# Interface notebook: a nanobody against the ribonuclease P protein component

The target was the ribonuclease P protein component from a member of the Patescibacteria group, possibly a single domain of it. In bacteria this protein assists the RNA subunit that trims the leader from precursor tRNAs.

Target sequence: MLPRLYRLKKKSDFNRLLKNGINSRYFNESLSIKFIGRIESQENSRFGFLVAKKYFKKATLRNKIRRKLRELIGQKLSLIKPGNDIVLIAKPGIENKKSIEIDKSLKIILEQAMLFKTQTK

The binder was a nanobody of 117 residues, numbered here sequentially along the chain, not by an antibody scheme.

Starting binder sequence: DVQLVESGGGVVQPGGSLRLSCVASGYTSDFLSRGWYRQAPGKEREKVAHIYYDGETEYADSAKGRFTISRDESKNTVYLQMNSLRPEDTAAYYCRAVQADTVEIYWGQGTLVTVSS

Here is the predicted structure of the unmutated complex.
């Protein structure tokens, strides 16, 4: 599960990120991403999950997708850089993917965005 | 643990070409990404090129049009073809790899490229 301290809570923060975040050159078959660095870069990164009603008509399906993405991000929190507000955007077709496929897509998009922590040689 | 061994560095005249190789061993899964970085004396290490698991590539502006990243999966080798080399390309070049299952980042020891007349 994704702890509440790592969730993008305020609607205004979510909307600001969608409007002003670094544009998602980073996308794949299942996901796209927007993110923005915060001034206080020491604080935990915060995650939002956009699952649009336009593409996913049933609320139960949207909640299932959100829950899956929260679970996968929760497993990677120690590996992800602090100080960013991040929204993950579900693309049509994700509902037909296995968890391992979604996890790989998530890892790729986070790596493309350079959001994984640097390790010493 | 993953080990990365670079080769192909050397001294070359401006306008010349070099091909760098990076051979990986000790890995437990496919690589999420592999790439090349460089560091000139007194400067920070900077990205030159990445190749991702799905085959997508990405280049720094300074490398576009002159450098090509490629891979040979049968040899677990990533290449950087460097053409039209300039003195400002002089640097130590480092291979970087990210293992897909662990998301651990590994670096090679570097290979020196010197571009001078």
């Amino acid at each position: 599960m994704l702890p509440r301290l790592y969730r993008l809570k305020k609607k205004s923060d979510f909307n600001r990120l969608l409007k002003n975040g670094i544009n998602s050159r980073y996308f794949n078959e299942s996901l796209s991403i927007k993110f923005i660095g915060r001034i206080e870069s020491q604080e935990n990164s915060r995650f939002g999950f956009l699952v649009a009603k336009k593409y996913f008509k049933k609320a139960t399906l949207r909640n299932k997708i959100r829950r899956k993405l929260r679970e996968l991000i929760g497993q990677k929190l120690s590996l992800i850089k602090p100080g960013n507000d991040i929204v993950l955007i579900a693309k049509p077709g994700i509902e037909n993917k296995k968890s391992i496929e979604i996890d790989k897509s998530l890892k790729i998009i986070l790596e493309q965005a350079m959001l994984f922590k640097t390790q010493t040689k | 643990d993953v080990q990365l061994v670079e080769s192909g560095g050397g001294v070359v005249q401006p306008g010349g070409s070099l091909r760098l190789s990076c051979v990986a061993s000790g890995y437990t899964s496919d690589f999420l990404s592999r790439g090349w970085y460089r560091q000139a004396p007194g400067k920070e290490r900077e990205k030159v090129a990445h190749i991702y698991y799905d085959g997508e590539t990405e280049y720094a502006d300074s490398a576009k049009g002159r450098f090509t990243i490629s891979r040979d999966e049968s040899k677990n080798t990533v290449y950087l073809q460097m053409n039209s080399l300039r003195p400002e390309d002089t640097a130590a070049y480092y291979c970087r790899a990210v293992q897909a299952d662990t998301v651990e980042i590994y670096w090679g020891q570097g290979t020196l490229v010197t571009v001078s007349s």

All structures here are models, and every statement about binding is a prediction computed from a modelled interface, not a measurement.

## The starting pose

The starting nanobody sat on a target helix running through Lys104, Lys107, Ile108, Glu111 and Gln112, and on the loop that follows it, from Met114 to Lys121. In CDR1, binder Leu32 lay against target Lys107, Ile108 and Glu111, while Ser33 hydrogen-bonded to Glu111. In CDR2, His50 rested on Met114 and Tyr52 covered Glu111 and Gln112. In CDR3, Arg96 formed a salt bridge with Glu111, the backbone of Ala100 hydrogen-bonded to Lys107, and Val103 filled a spot formed by Leu79, Lys107 and Phe116. This design was the first template.

## CDR3 at Glu111 and the Leu79–Phe116 patch

Arg96Lys + Val103Leu changed two CDR3 residues. This variant was predicted to be a far weaker binder than the template. Arg96 had paired with target Glu111, and Val103 had packed against Leu79, Lys107 and Phe116. The model found no dependable placement for either new side chain. Both swaps kept the general chemistry, a positive charge in one case and a hydrophobic side chain in the other, so side-chain size or shape may have mattered. The pair could not show which swap did the damage, and the template stayed as it was.

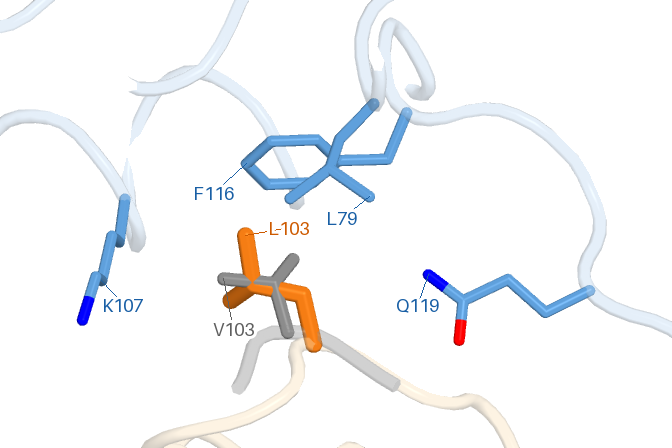
Close-up of Val103Leu, old side chain gray and new one orange, with target residues Leu79, Lys107, Phe116 and Gln119 in blue. Only one of the repeated predictions is pictured each time, with dashes for its possible hydrogen bonds; some don't hold up in repeat predictions, and the text doesn't count them.

## CDR1 position 32 on the helix

Leu32Tyr + Tyr53Met paired a CDR1 swap with one in CDR2. The variant was expected to show far weaker predicted binding than the template. Leu32 had packed on target Lys107, Ile108 and Glu111, whereas Tyr53 had made only slight contact with Lys104 and Ile108. Neither replacement settled into a pose that could be trusted. Tyrosine is bulkier than leucine and carries a hydroxyl, which may have suited the helix surface poorly, but the two swaps were not separated. The template was kept.

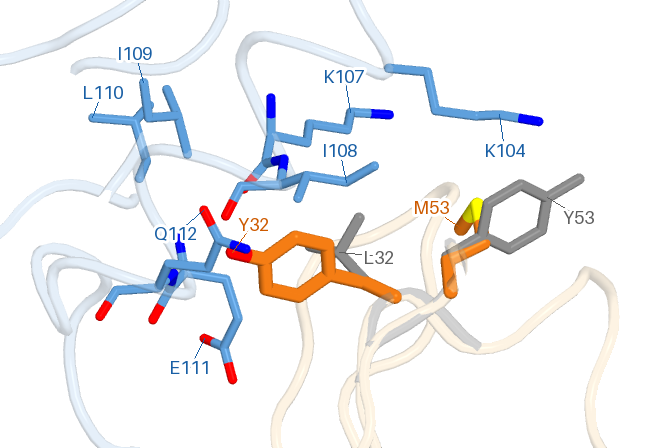
Close-up of Leu32Tyr + Tyr53Met, the variant laid onto the earlier design's pose, with target residues including Lys104, Lys107, Ile108 and Glu111.

Leu32Gln + Ile105Trp changed CDR1 and the far end of CDR3 together. Predicted binding verdict for these swaps in the binder: much worsened. Leu32 had the same helix contacts as before, and Ile105 had only grazed target Lys117, Thr118 and Gln119. The modelled positions of Gln32 and Trp105 were both unreliable. Glutamine is polar where leucine was greasy, and tryptophan is much larger than isoleucine; either change could have contributed. The template carried on unchanged.

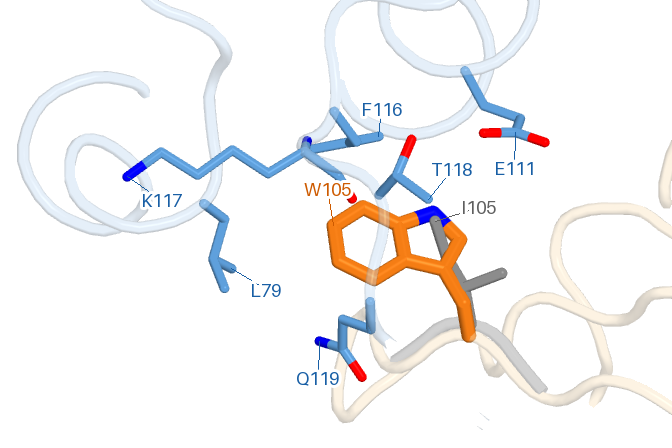
Close-up of Ile105Trp, the variant laid onto the earlier design's pose, with target residues including Phe116, Lys117, Thr118 and Gln119.

Leu32Glu tested position 32 by itself. The model said this swap greatly weakened the interface with the target. Leucine's packing on Lys107, Ile108 and Glu111 gave way to a glutamate with no well-defined position. An acid here might have attracted target Lys107, but it would also have been near the like-charged Glu111, and it gave up a hydrophobic surface. That loss probably outweighed any attraction. The template was retained.

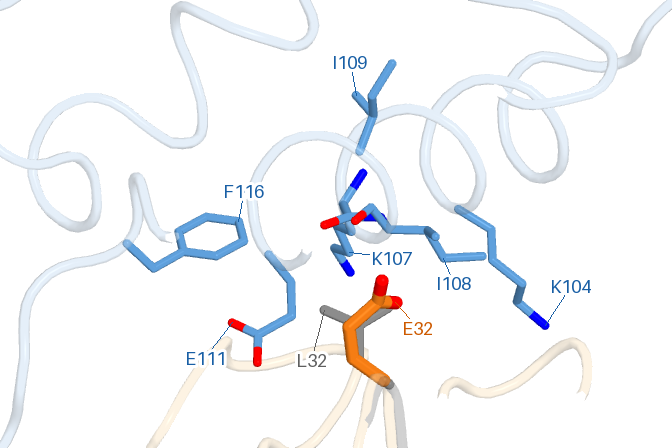
Close-up of Leu32Glu, the variant laid onto the earlier design's pose, with target residues including Lys104, Lys107, Ile108 and Glu111.

## CDR2 at Met114, and CDR1 again

His50Asn was a single swap in CDR2. This variant was predicted to be a weaker binder than the template. His50 had packed on target Met114; Asn50 could not be placed with any certainty. Asparagine is smaller than histidine and lacks its aromatic ring, so it probably offered less surface to methionine. The template did not change.

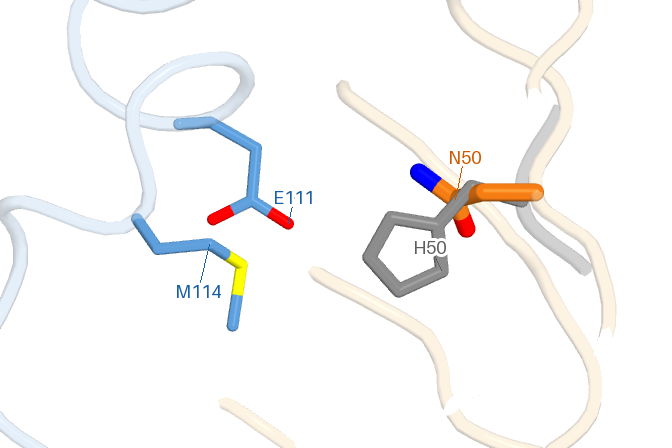
Close-up of His50Asn, with target residues Glu111 and Met114.

Leu32Pro returned to the CDR1 position facing the helix. The variant was expected to show far weaker predicted binding than the template. Leu32 had rested on Lys107, Ile108 and Glu111, and the model gave no trustworthy location for Pro32. Proline is nonpolar too, but it is smaller and stiffens the backbone, so hydrophobic character alone was apparently not enough. The template remained in place.

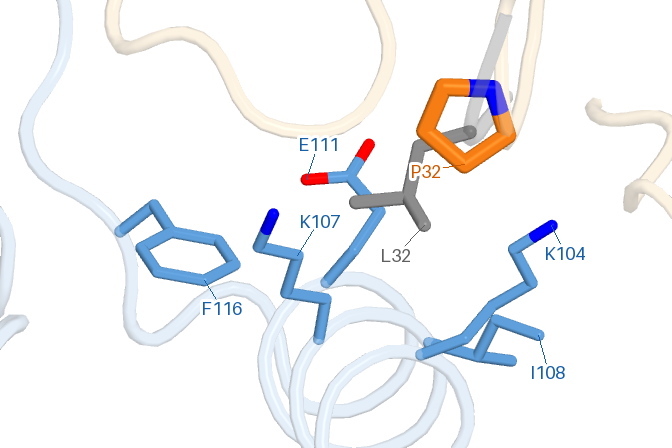
Close-up of Leu32Pro, the variant laid onto the earlier design's pose, with target residues including Lys104, Lys107, Ile108 and Glu111.

## The middle of CDR3, positions 98 and 103

Val98Arg put a long, charged side chain in CDR3. Predicted binding verdict for this swap in the binder: improved. Val98 had made only glancing contact with target Glu111. Arg98 packed on Glu111 and Phe116, formed a salt bridge with Glu111, and its side chain hydrogen-bonded to the backbone of Lys117. Elsewhere, binder Asp30 gained a salt bridge with Lys104, Asp54 a hydrogen bond to Gln112, and Ile105 packing on Thr118. Arginine's positive charge and reach plausibly suited the acidic Glu111. Val98Arg was carried forward into the new template.

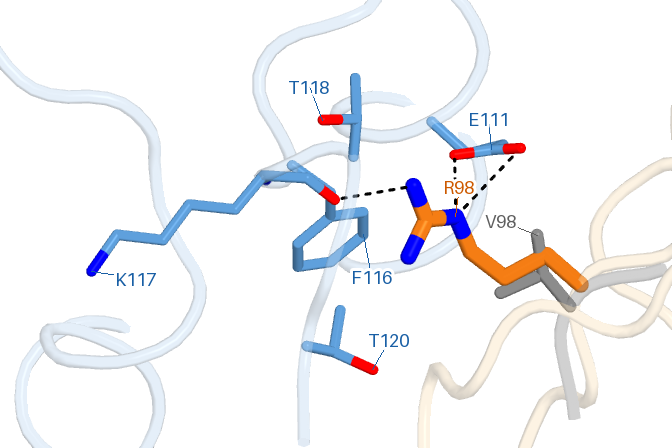
Close-up of Val98Arg, with target residues Glu111, Phe116, Lys117, Thr118 and Thr120.

Arg98Asn tried a shorter, neutral side chain at the same place. The model said this swap weakened the interface with the target. Asn98 still packed on and hydrogen-bonded to Glu111, but the salt bridge, the contact with Phe116 and the bond to the Lys117 backbone were gone. Tyr53 also lost a hydrogen bond to Lys104, Asp54 its bond to Gln112, and Ile105 its packing on Thr118. Asparagine has neither the charge nor the length of arginine, which probably explains much of the difference. Arg98 stayed in the template.

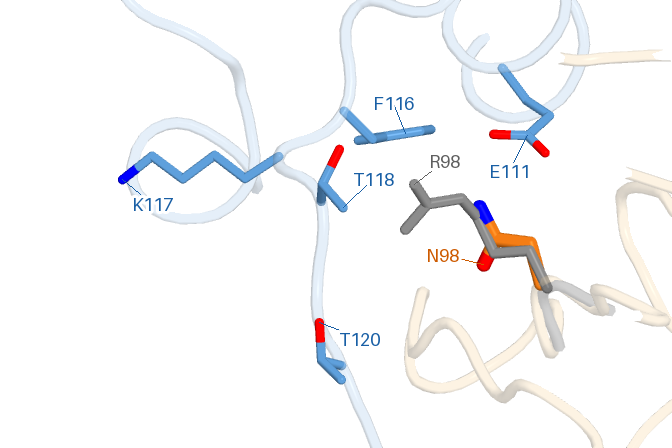
Close-up of Arg98Asn, with target residues Glu111, Phe116, Lys117, Thr118 and Thr120.

Val103Thr exchanged two side chains of similar size. This variant was predicted to be a far weaker binder than the template. Val103 had packed on target Leu79, Lys107 and Phe116, while Thr103 had no clear modelled position. Because size barely changed, the added hydroxyl is the likelier problem in this largely greasy spot. The template held.

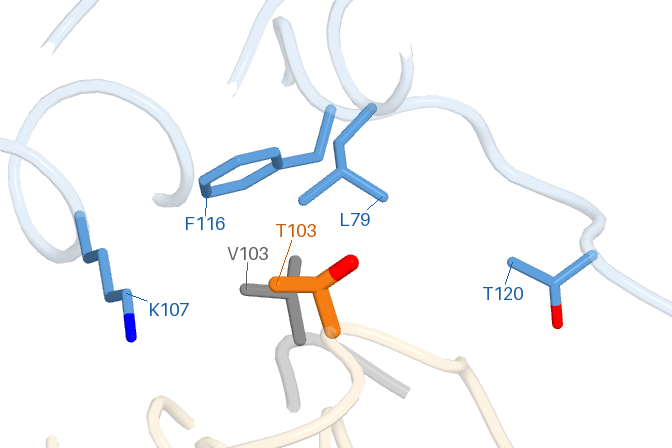
Close-up of Val103Thr, with target residues Leu79, Lys107, Phe116 and Thr120.

## CDR1 at Lys104 and Glu111

Asp30Gln removed an acid from CDR1. The variant was expected to show far weaker predicted binding than the template. Asp30 had formed a salt bridge with target Lys104; Gln30 was not reliably positioned. Glutamine is polar but uncharged, so it could not replace that charge pairing, a likely part of the loss. The template kept Asp30.

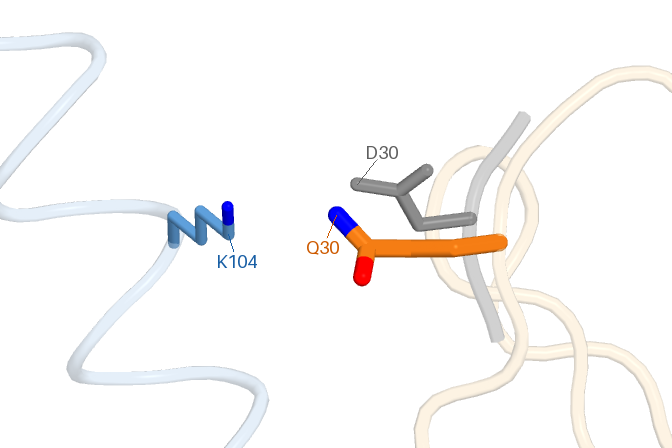
Close-up of Asp30Gln, with target residue Lys104.

Ser33Glu + Arg98His changed CDR1 and CDR3 at once. Predicted binding verdict for these swaps in the binder: much worsened. Ser33 had packed on and hydrogen-bonded to target Glu111. Arg98 had packed on Glu111 and Phe116, with a salt bridge to Glu111 and a side-chain bond to the Lys117 backbone. The model was unsure where either replacement belonged. A glutamate near Glu111 invites repulsion, and histidine is shorter than arginine and often uncharged, but their shares could not be divided. The template was left alone.

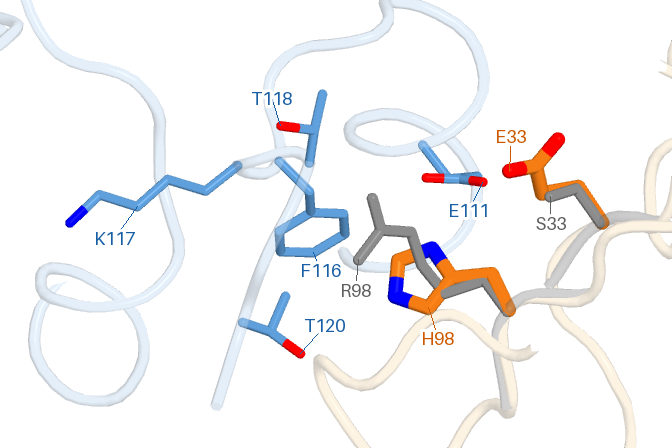
Close-up of Ser33Glu + Arg98His, the variant laid onto the earlier design's pose, with target residues including Glu111, Phe116, Lys117 and Thr118.

## The end of CDR3 on the Thr118–Gln119 loop

Ile105Val trimmed a hydrophobic side chain. The model said this swap strengthened the interface with the target. Ile105 had packed on target Thr118; Val105 packed on Gln119 instead, and the side chain of Arg96 gained a hydrogen bond to the backbone of Thr118. The slightly smaller valine may have fitted the loop more easily, though this modest exchange of contacts does not fully explain the gain. Ile105Val joined Val98Arg in the new template.

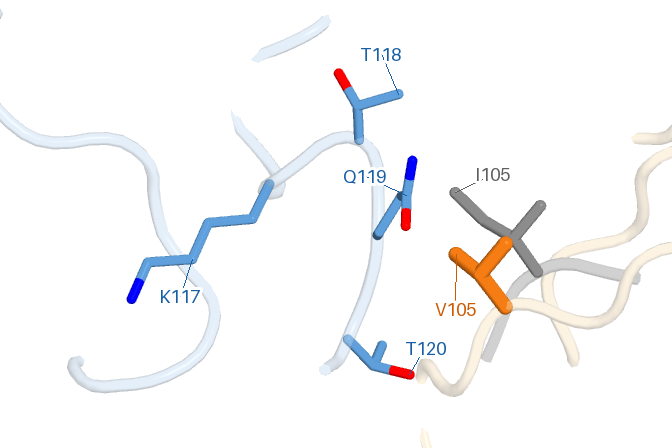
Close-up of Ile105Val, with target residues Lys117, Thr118, Gln119 and Thr120.

## CDR2 position 53 with CDR3 position 101

Tyr53Val + Asp101Trp altered both loops. This variant was predicted to be a far weaker binder than the template. Tyr53 had hydrogen-bonded to target Lys104 and packed on Lys104 and Ile108; Val53 kept only the packing on Ile108. The backbone of residue 101 had hydrogen-bonded to Lys107, but Trp101 merely brushed that lysine. His50 gained contact with Met114, yet Asp30 lost its salt bridge with Lys104, Leu32 its packing on Ile108, and Arg96 its bond to the Thr118 backbone. Valine cannot form tyrosine's side-chain hydrogen bond, and tryptophan is far bulkier than aspartate; the pair left their effects mixed. The template stood.

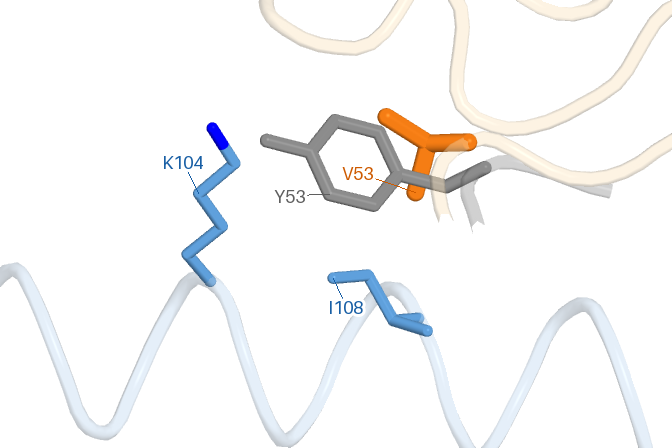
Close-up of Tyr53Val, with target residues Lys104 and Ile108.

## CDR1 position 33 beside Glu111

Ser33Tyr enlarged a small CDR1 side chain. The variant was expected to show far weaker predicted binding than the template. Ser33 had packed on and hydrogen-bonded to target Glu111, whereas Tyr33 had no convincing position in the model. Tyrosine also has a hydroxyl, so its much greater bulk is the more likely obstacle. Ser33 was retained.

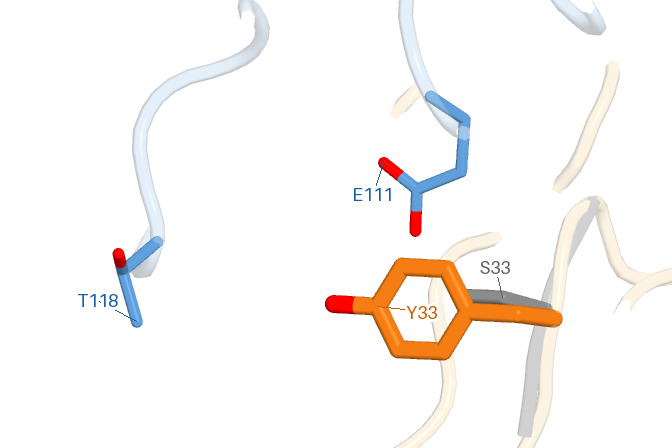
Close-up of Ser33Tyr, the variant laid onto the earlier design's pose, with target residues Glu111 and Thr118.

## CDR2 position 52 with CDR3 position 101

Tyr52Phe + Asp101Glu made two conservative changes. Predicted binding verdict for these swaps in the binder: improved. Tyr52 had packed on target Glu111 and Gln112; Phe52 kept those contacts and added Met114. Glu101 preserved the backbone hydrogen bond to Lys107. His50 also packed on Met114, a contact missing from the previous template, and Glu104 formed a salt bridge with Lys121. Phenylalanine, without tyrosine's hydroxyl, plausibly suited the greasy methionine, but the gain belongs to the pair. Both swaps were carried forward, alongside Val98Arg and Ile105Val.

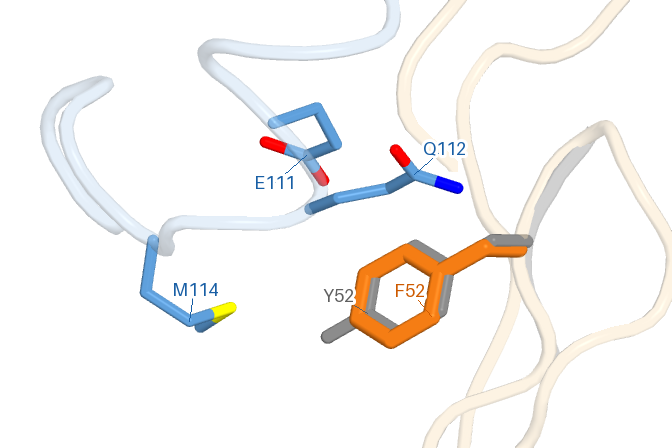
Close-up of Tyr52Phe, with target residues Glu111, Gln112 and Met114.

## CDR1 positions 32 and 33

Leu32Ile exchanged one hydrophobic isomer for another. The model said this swap greatly weakened the interface with the target. Ile32 still packed on target Lys107 and Glu111 but lost Ile108, and Phe52 lost its contact with Met114. Since the two side chains have the same atoms in a different branching pattern, shape is the likely reason. Leu32 stayed in the template.

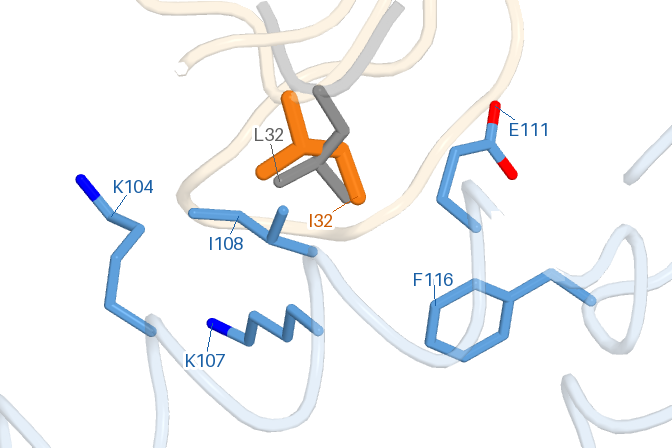
Close-up of Leu32Ile, with target residues including Lys104, Lys107, Ile108 and Glu111.

Ser33Ile replaced a small polar side chain with a larger greasy one. This variant was predicted to be a far weaker binder than the template. Ile33 still packed on target Glu111 but lost serine's hydrogen bond, and binder Trp107 lost its packing on Gln119. A hydrophobic side chain cannot satisfy an acid as a hydroxyl can, which probably contributed. The template was again unchanged.

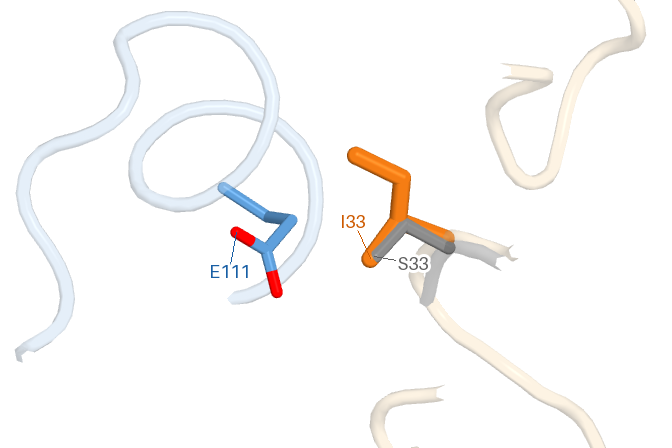
Close-up of Ser33Ile, with target residue Glu111.

## CDR2 and its partners in CDR3

Asp54Pro + Arg98Tyr changed CDR2 and CDR3 together. The variant was expected to show far weaker predicted binding than the template. Asp54 had hydrogen-bonded to target Gln112, and Arg98 had held Glu111, Phe116 and the Lys117 backbone. The model could not place Pro54 or Tyr98 with assurance. Proline's side chain cannot hydrogen-bond, and tyrosine lacks arginine's positive charge; both losses may have counted, in unknown proportion. The template kept its aspartate and arginine.

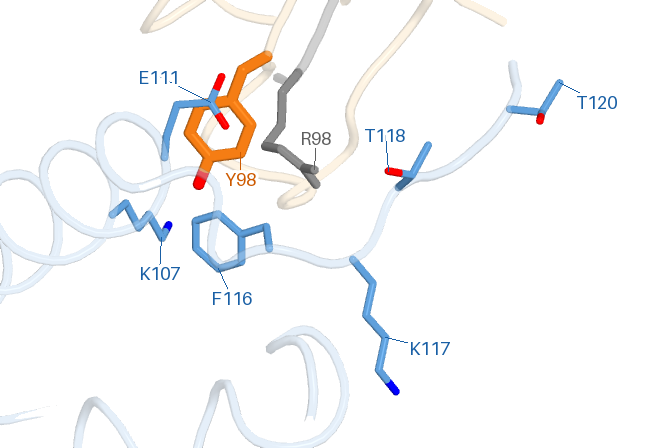
Close-up of Arg98Tyr, with target residues including Lys107, Glu111, Phe116 and Lys117.

Glu58Ala shortened a CDR2 side chain at the margin of the interface. Predicted binding verdict for this swap in the binder: steady. Glu58 had only skimmed target Tyr26 and Met114, and Ala58 made no lasting contact. With so little to lose, a small effect was unsurprising. Glu104 lost its salt bridge with Lys121 in this model, yet predicted binding stayed about the same. The swap was not adopted.

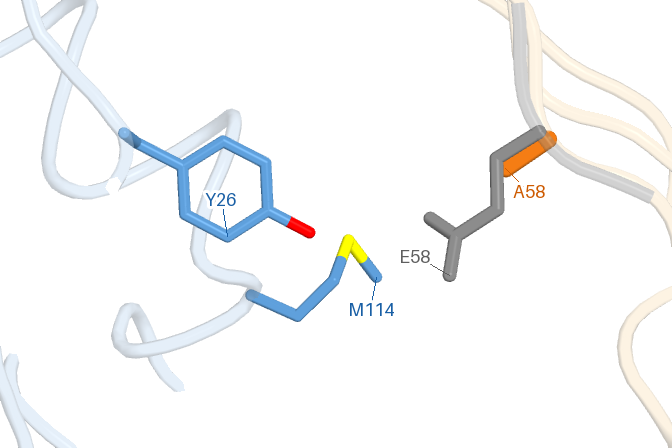
Close-up of Glu58Ala, with target residues Tyr26 and Met114.

## The final complex

The best design overall was therefore the template carrying Val98Arg + Ile105Val + Tyr52Phe + Asp101Glu. It was predicted to bind far more strongly than the starting nanobody, and its modelled interface was well defined.

Final binder sequence: DVQLVESGGGVVQPGGSLRLSCVASGYTSDFLSRGWYRQAPGKEREKVAHIFYDGETEYADSAKGRFTISRDESKNTVYLQMNSLRPEDTAAYYCRARQAETVEVYWGQGTLVTVSS

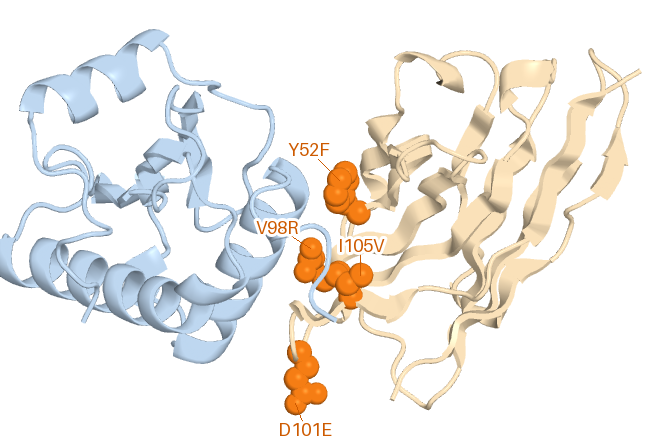
The whole final complex, target pale blue and binder pale orange, with the side chains that differ from the start shown as orange spheres.

## What this target wants from a binder

The predictions favor a binder that treats Glu111 as the hub. Arginine at position 98 suited it best: valine and asparagine were each predicted to be weaker there, while histidine and tyrosine fared poorly only in company with other swaps. Arg96 supplied a second positive charge, but its replacement by lysine was never tested alone. Position 33, also beside Glu111, favored a small side chain with a hydroxyl. Tyrosine and isoleucine each fared far worse, and glutamate did so as part of a pair.

On the helix, position 32 called for leucine specifically. Isoleucine, proline and glutamate all brought large predicted losses on their own, so neither greasiness nor charge was a substitute for leucine's shape. Position 30 favored an acid facing Lys104. Tyr53 and Asp54 made fitting polar contacts with Lys104 and Gln112, but their value is less certain because they were changed only in pairs.

Around the loop, position 103 favored valine against Leu79, Lys107 and Phe116. Threonine's polarity went with a large predicted loss, and leucine did poorly in a pair. Position 105 favored valine over isoleucine. Near Met114, histidine at 50 was preferred to asparagine, and phenylalanine at 52 looked promising, though it arrived together with Asp101Glu. Position 58 appeared tolerant, and the Glu104 salt bridge with Lys121 did not seem essential.

The things to avoid, on these predictions, are an uncharged side chain at 30 or 98, bulk at 33, a polar side chain at 103, and any departure from leucine at 32.